Student: The target is a bacterial DUF2922 domain-containing protein: MAKSLEMTFQTEMGKQTKLSVDSPKEPIDQAAVKAAMEQIIAASAFDGNGGDLVSAKGARLVERNVTDYELV

The starting nanobody is: QWQLVESGGGLVQAGGSLRLSCTASGFTVSSVMTGWYRQTAGNEREWVAFILTAGMPLYADSVKGRFTISRDNAKNTVYLQMNSLKPEDTAVYYCAANLPGYRGYHHWGQGTPVTVSS

Modelled complex:
Amino acid sequence: MAKSLEMTFQTEMGKQTKLSVDSPKEPIDQAAVKAAMEQIIAASAFDGNGGDLVSAKGARLVERNVTDYELV
Amino acid sequence: QWQLVESGGGLVQAGGSLRLSCTASGFTVSSVMTGWYRQTAGNEREWVAFILTAGMPLYADSVKGRFTISRDNAKNTVYLQMNSLKPEDTAVYYCAANLPGYRGYHHWGQGTPVTVSS
Repeated sequence: MAKSLEMTFQTEMGKQTKLSVDSPKEPIDQAAVKAAMEQIIAASAFDGNGGDLVSAKGARLVERNVTDYELV
Repeated sequence: QWQLVESGGGLVQAGGSLRLSCTASGFTVSSVMTGWYRQTAGNEREWVAFILTAGMPLYADSVKGRFTISRDNAKNTVYLQMNSLKPEDTAVYYCAANLPGYRGYHHWGQGTPVTVSS
């Protein structure tokens, strides 16, 4: 199953927004993720609900597993 | 002093593909965050995809799974492969870089128009 790195930011108006990377390189290097989030904030390129991104709230590695049931 | 030149735009049918190119001069594309915005008539530019200095790609939700950003450091070029194009992808596509010392300001190319017809 494909994994995603979800990075959560706080915006100027106190809202949260997420940016995700599919199939991130593993193992996750926490320092590299922190550096990436700082670069994203400094660029001021990724407006979310509530203005520019102002701080990193956190990051998580997410794996979604799906089982489909056939309903006959 | 530094320059970004976009190419590869054009007219394409819905469901089709295009590859945009952005060649940089005056700086190395791997040393900064580089990527793409697009703009439709009467609207603000919206970010589409960016590649970080370490190579991590980022995509807007509207293009995930359809667009792929890549970087060729030997050619100092960033590419946007656009697959499964939809009429709502019609826009002028701009290459952009966030150069050091330019907080809140992105250097932009001239733009390359993309039209997706139904």

Tutor: All structures and binding changes here are computed predictions, not laboratory measurements.

Student: Numbering sequentially along each chain, is binding lost with p.Leu52Lys + p.Asn98Met in the nanobody?

Tutor: Yes, predicted binding declines sharply. In the starting design, CDR2's Leu52 rests against the target helix at Ala36, Gln39 and Ile40, and CDR3's Asn98 meets target Ala43. The variant has no reliable pose. Burying lysine's charge could be costly, but neither substitution is tested alone. The starting design remains the baseline.

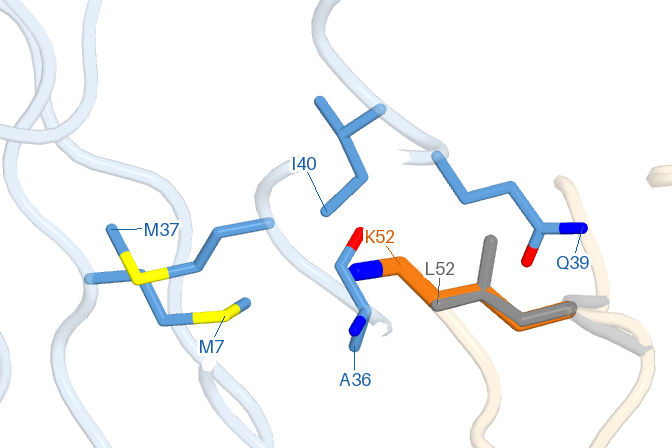
The p.Leu52Lys site, overlaid on the earlier pose, with the old side chain gray, the new one orange and target Met7, Ala36, Met37, Gln39 and Ile40 blue. Each close-up shows one of several predicted models, with close polar atoms joined by dashes; the text goes by what most predictions agree on, which may be fewer bonds.

Student: Would the p.Thr53Val variant bind more weakly than the baseline, or more strongly?

Tutor: Probably neither; the predictions are roughly equal. In CDR2, valine keeps threonine's packing and backbone hydrogen bond with target Gln39. The hydroxyl's bond to Gln39 goes, as does one from framework Tyr37 to target Ala45, so both seem dispensable. The baseline stays.

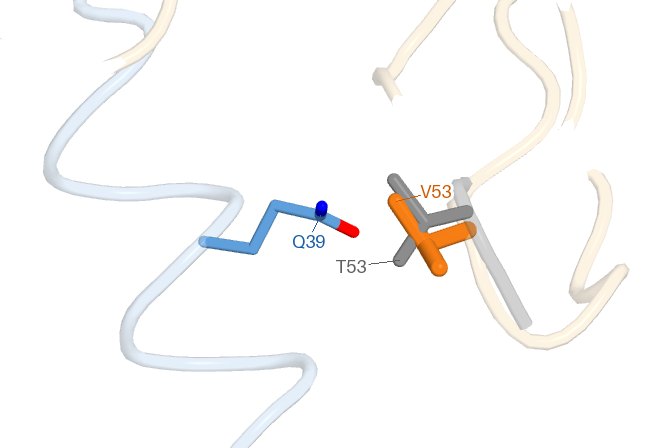
The p.Thr53Val site beside target Gln39.

Student: Does p.His106Val hurt binding?

Tutor: No, predicted binding is essentially unchanged. CDR3's His106 touches target Ala45, whereas valine finds no lasting partner. Binder Tyr37 again loses its hydrogen bond, while binder Met56 picks up target Met7. The substitution is not kept.

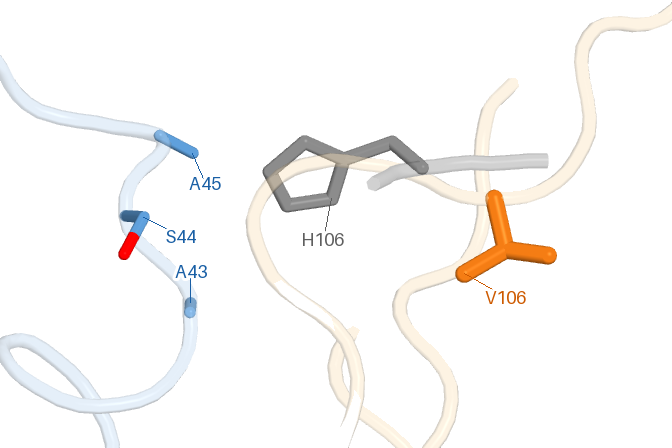
The p.His106Val site with target Ala43, Ser44 and Ala45.

Student: Is p.Met33Trp beneficial, detrimental or neutral?

Tutor: Strongly detrimental, by prediction. CDR1's Met33 lies against target Ala43 and Phe46, and with tryptophan no convincing complex emerges. A space that suits flexible methionine probably cannot take a broad, rigid ring.

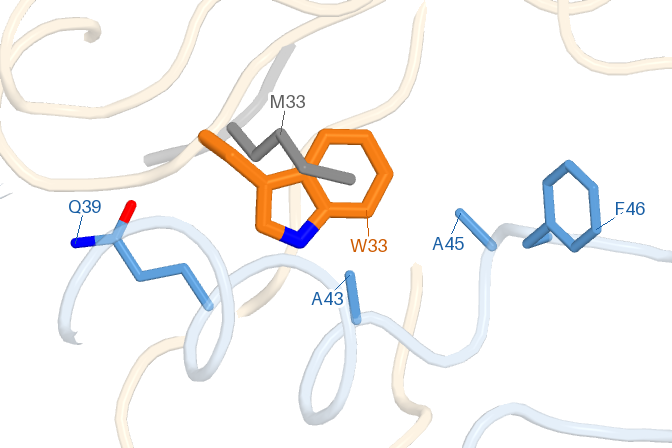
The p.Met33Trp site with target Gln39, Ala43, Ala45 and Phe46.

Student: Is binding lost with p.Thr53Tyr?

Tutor: Yes, modelled binding declines. Tyrosine touches target Ala35 and Gln39 but gives up threonine's side-chain and backbone hydrogen bonds to Gln39. Since valine keeps the backbone bond and is tolerated, the ring may be pushing the loop out of position. A new backbone bond from binder Gly104 to target Ala42 does not compensate.

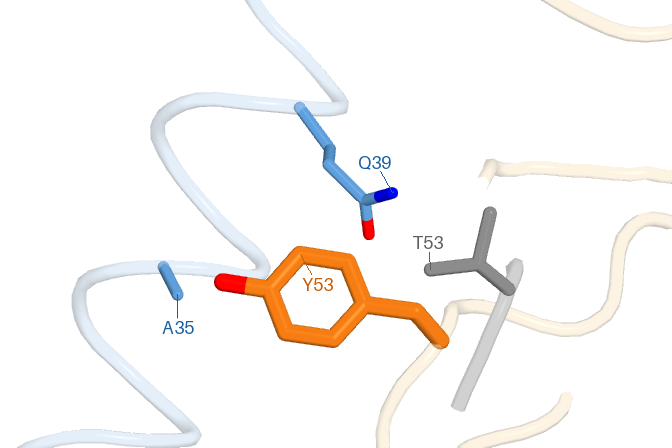
The p.Thr53Tyr site with target Ala35 and Gln39.

Student: Would p.Leu99Ile make binding weaker or stronger?

Tutor: Stronger, the prediction says, so it joins the baseline. Neither leucine nor isoleucine at this CDR3 position holds a contact with the target. Binder Met56 gains target Met7, but the contacts don't clearly explain the improvement.

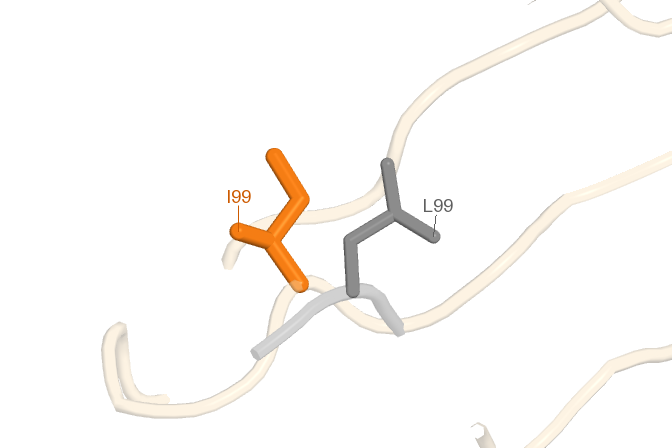
The p.Leu99Ile site, with no target residue near enough to draw.

Student: Does p.Gly104Val hurt binding?

Tutor: Yes, it is predicted to hurt. In the baseline, CDR3's Gly104 hydrogen-bonds backbone to backbone with target Ala42 and Ala43; valine only grazes Ala43. Neighbouring binder Arg103 also loses its contact with target Ser44 and its bond to target Leu53. Having no side chain probably lets glycine bring the loop close to the helix end.

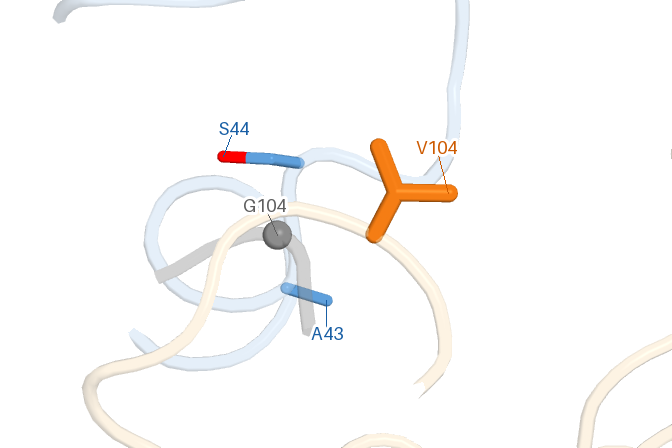
The p.Gly104Val site with target Ala43 and Ser44.

Student: Which label fits p.Leu58Thr + p.Asn98Gly + p.Arg103Lys: beneficial, detrimental or neutral?

Tutor: Detrimental, with a large predicted loss and no trustworthy pose. In the baseline, CDR2's Leu58 covers target Ile40 and Phe46, and binder Asn98 meets target Ala43. Binder Arg103 lies along target Ala42 and Ser44, forms a salt bridge with target Asp52 and hydrogen-bonds to the backbone of target Leu53. Threonine and glycine offer less packing surface, and lysine keeps the charge without arginine's spread of hydrogen-bond donors. Any of these could matter.

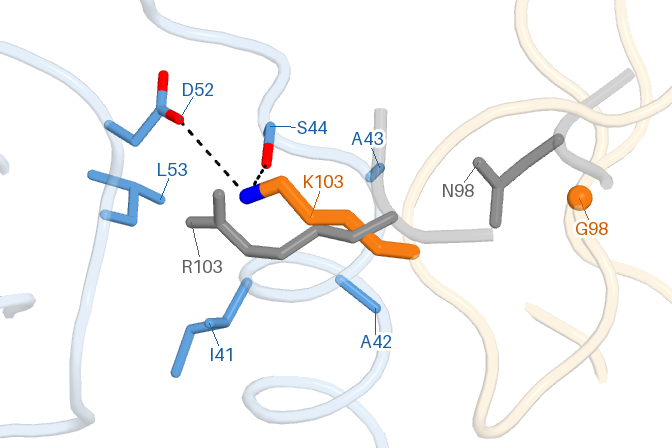
The p.Asn98Gly + p.Arg103Lys sites with target Ile41 to Ser44, Asp52 and Leu53.

Student: Is binding lost with p.Thr53Ala + p.Arg103Tyr?

Tutor: Yes, computed binding declines. Alanine retains only the backbone bond to target Gln39. Tyrosine still touches target Ala42 but lacks arginine's links to target Asp52 and Leu53, and binder Gly104 loses its bond to target Ala43. The missing salt bridge is a plausible cause, though reduced packing may contribute.

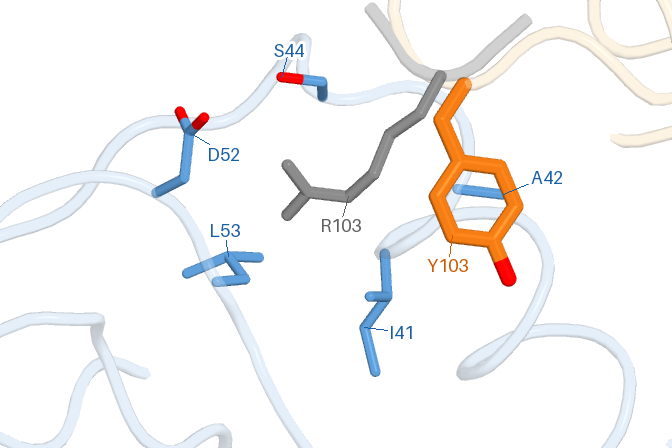
The p.Arg103Tyr site with target Ile41, Ala42, Ser44, Asp52 and Leu53.

Student: Would p.Thr53Tyr + p.Arg103Ile bind more weakly or more strongly?

Tutor: Much more weakly, by prediction, and its placement is too uncertain to read contacts from. The tyrosine is already unfavourable alone, and isoleucine cannot replace arginine's charge pairing with target Asp52, so the costs may add up.

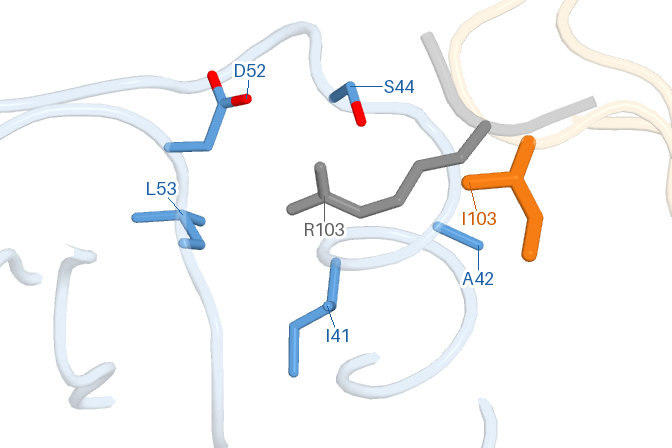
The p.Arg103Ile site with target Ile41, Ala42, Ser44, Asp52 and Leu53.

Student: Does p.Leu52Gly + p.Thr53Gln + p.Arg103Tyr hurt binding?

Tutor: Yes, predicted binding suffers badly, and no dependable pose remains. Glycine removes the leucine side chain that lies on the target helix, glutamine puts a longer side chain by target Gln39, and tyrosine removes the charge facing target Asp52. Their shares cannot be separated.

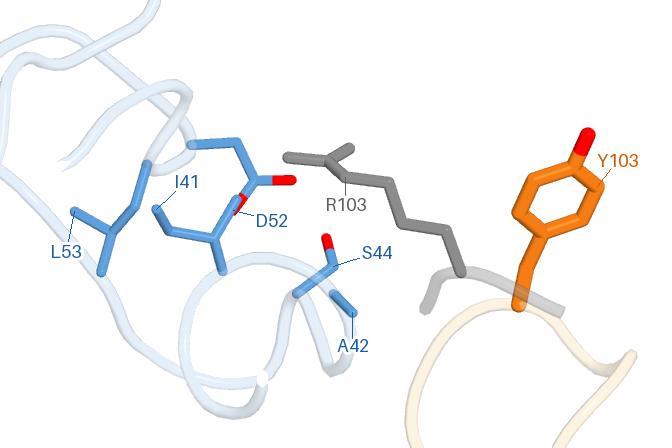
The p.Arg103Tyr site, overlaid on the earlier pose, with target Ile41, Ala42, Ser44, Asp52 and Leu53.

Student: Is p.Thr53Trp + p.Arg103Tyr + p.His106Trp beneficial, detrimental or neutral?

Tutor: Severely detrimental in the prediction, with no credible bound arrangement. The original residues meet target Gln39, Asp52 and Ala45, respectively. Large rings may crowd those sites while the salt bridge is lost, but no single substitution can be blamed.

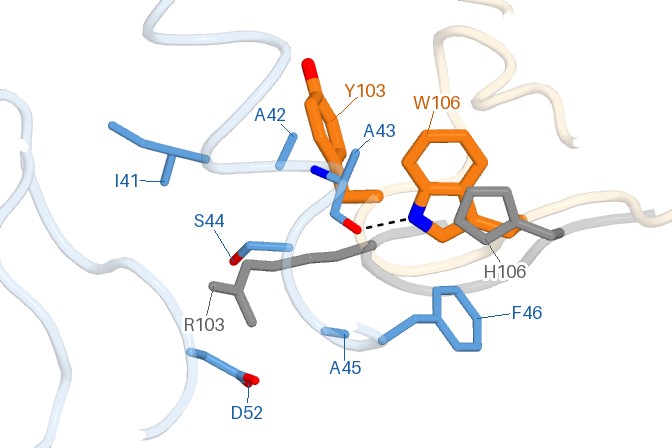
The p.Arg103Tyr + p.His106Trp sites with target Ile41 to Phe46 and Asp52.

Student: Is binding lost with p.Thr53Val + p.Gly104Asn?

Tutor: Yes, it is expected to decline. Valine keeps its packing and backbone bond with target Gln39, while asparagine trades glycine's backbone bonds to target Ala42 and Ala43 for contact with Ser44. Binder Arg103 gains a salt bridge with target Glu12 and packing against target Asp52, but loses its bond to target Leu53. Given valine's earlier neutrality, losing glycine is the likelier cause.

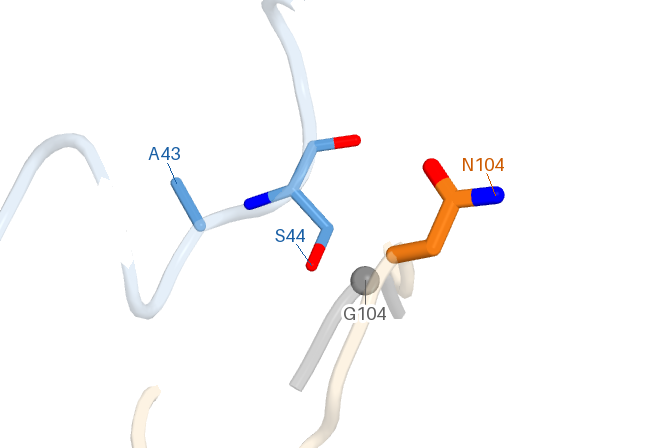
The p.Gly104Asn site with target Ala43 and Ser44.

Student: Would p.Asn98Val + p.His106Tyr make binding weaker or stronger?

Tutor: Stronger, according to the prediction, and both join p.Leu99Ile in the baseline. Valine meets target Ala43 as asparagine does. Tyrosine exchanges histidine's contact with target Ala45 for packing against Ala43 and a hydrogen bond to its backbone. A better fit around that alanine may outweigh the losses: binder Trp47 leaves target Leu19, binder Arg103 leaves target Ser44, and binder Gly104 no longer bonds to target Ala43. The credit belongs to the pair.

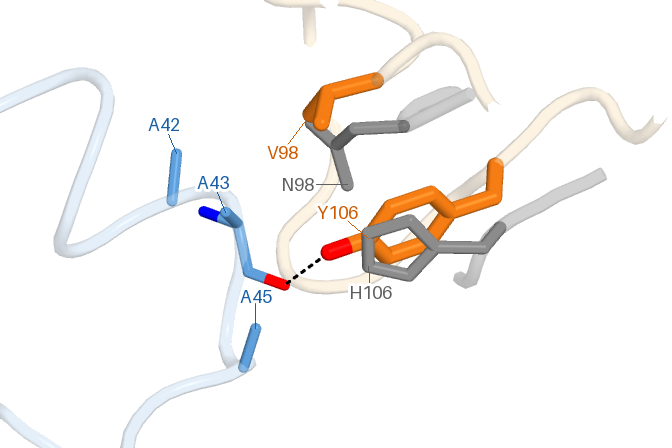
The p.Asn98Val + p.His106Tyr sites with target Ala42, Ala43 and Ala45.

Student: Does p.Thr53Val hurt binding on this baseline?

Tutor: No, modelled binding is about the same. Valine, close to threonine in shape, again preserves the packing and backbone bond with target Gln39 without the hydroxyl. The baseline keeps threonine.

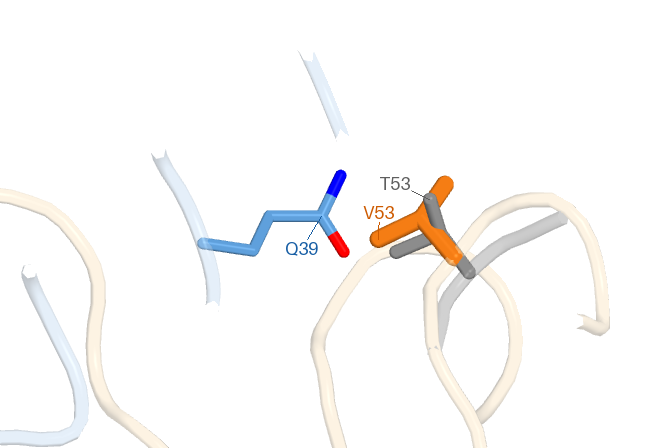
The p.Thr53Val site next to target Gln39.

Student: Which label fits p.Thr53Val + p.Gly55Asp + p.Pro57Thr: beneficial, detrimental or neutral?

Tutor: Beneficial, by prediction, and all three CDR2 substitutions are kept. Valine retains the backbone bond and now touches target Ala35 and Ala36 as well as Gln39. Binder position 55 has no stable contact before or after, and binder Thr57 only brushes target Ser20 and Val21, where proline brushes Val21. Binder Met56 moves from target Met7 to Leu5, Ala32 and Val33. Since valine alone is neutral, one or both of its companions probably help reseat the loop on this nonpolar surface.

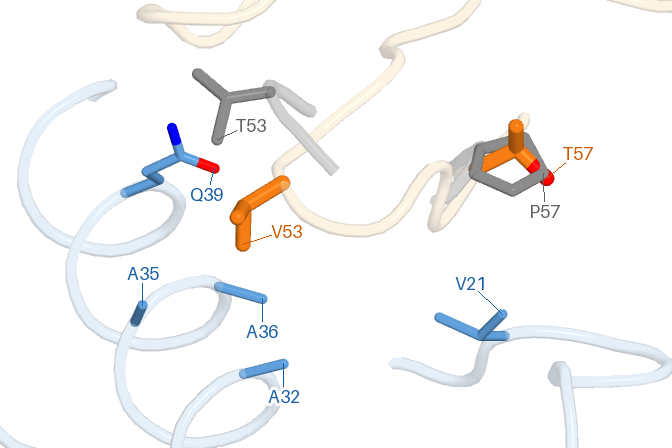
The p.Thr53Val + p.Pro57Thr sites with target Val21, Ala32, Ala35, Ala36 and Gln39.

Student: Which design is best overall?

Tutor: The one carrying p.Thr53Val + p.Gly55Asp + p.Pro57Thr + p.Asn98Val + p.Leu99Ile + p.His106Tyr. It is predicted to bind far better than the start, with a confidently modelled interface.

Its sequence is: QWQLVESGGGLVQAGGSLRLSCTASGFTVSSVMTGWYRQTAGNEREWVAFILVADMTLYADSVKGRFTISRDNAKNTVYLQMNSLKPEDTAVYYCAAVIPGYRGYYHWGQGTPVTVSS

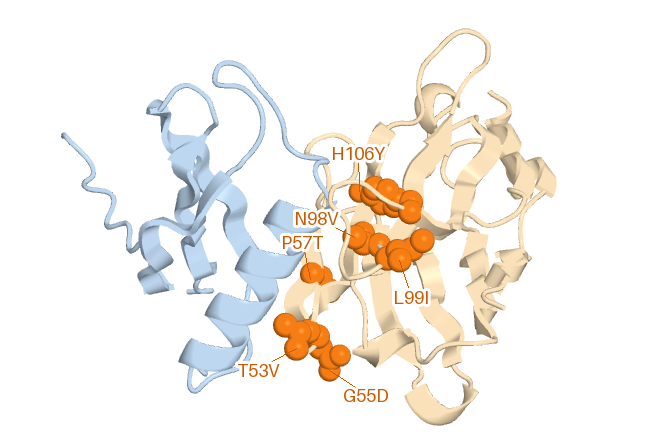
The whole final complex, with the target pale blue, the binder pale orange and side chains that differ from the start as orange spheres.

Student: What does this target want from a binder?

Tutor: The predictions favour nonpolar cover for its helix and the surface beside it. Binder Met33, Leu52 and Val53 line the helix between target Ala35 and Ala43, while binder Met56 spans helix and strands. Binder Met33, Trp47, Phe50 and Leu58 surround target Phe46. Binder position 53 suits a compact threonine or valine that preserves the backbone bond to target Gln39.

In CDR3, they favour Arg103 reaching target Asp52 and the backbone of target Leu53, Gly104 bonding to target Ala42, and Val98 together with Tyr106 around target Ala43. Positions with little direct contact, such as binder 99, can matter too.

They disfavour tryptophan at binder position 33, tyrosine at 53 and a side chain at 104. Replacing binder Leu52, Leu58 or Arg103 also looks risky, although that evidence comes only from combined substitutions.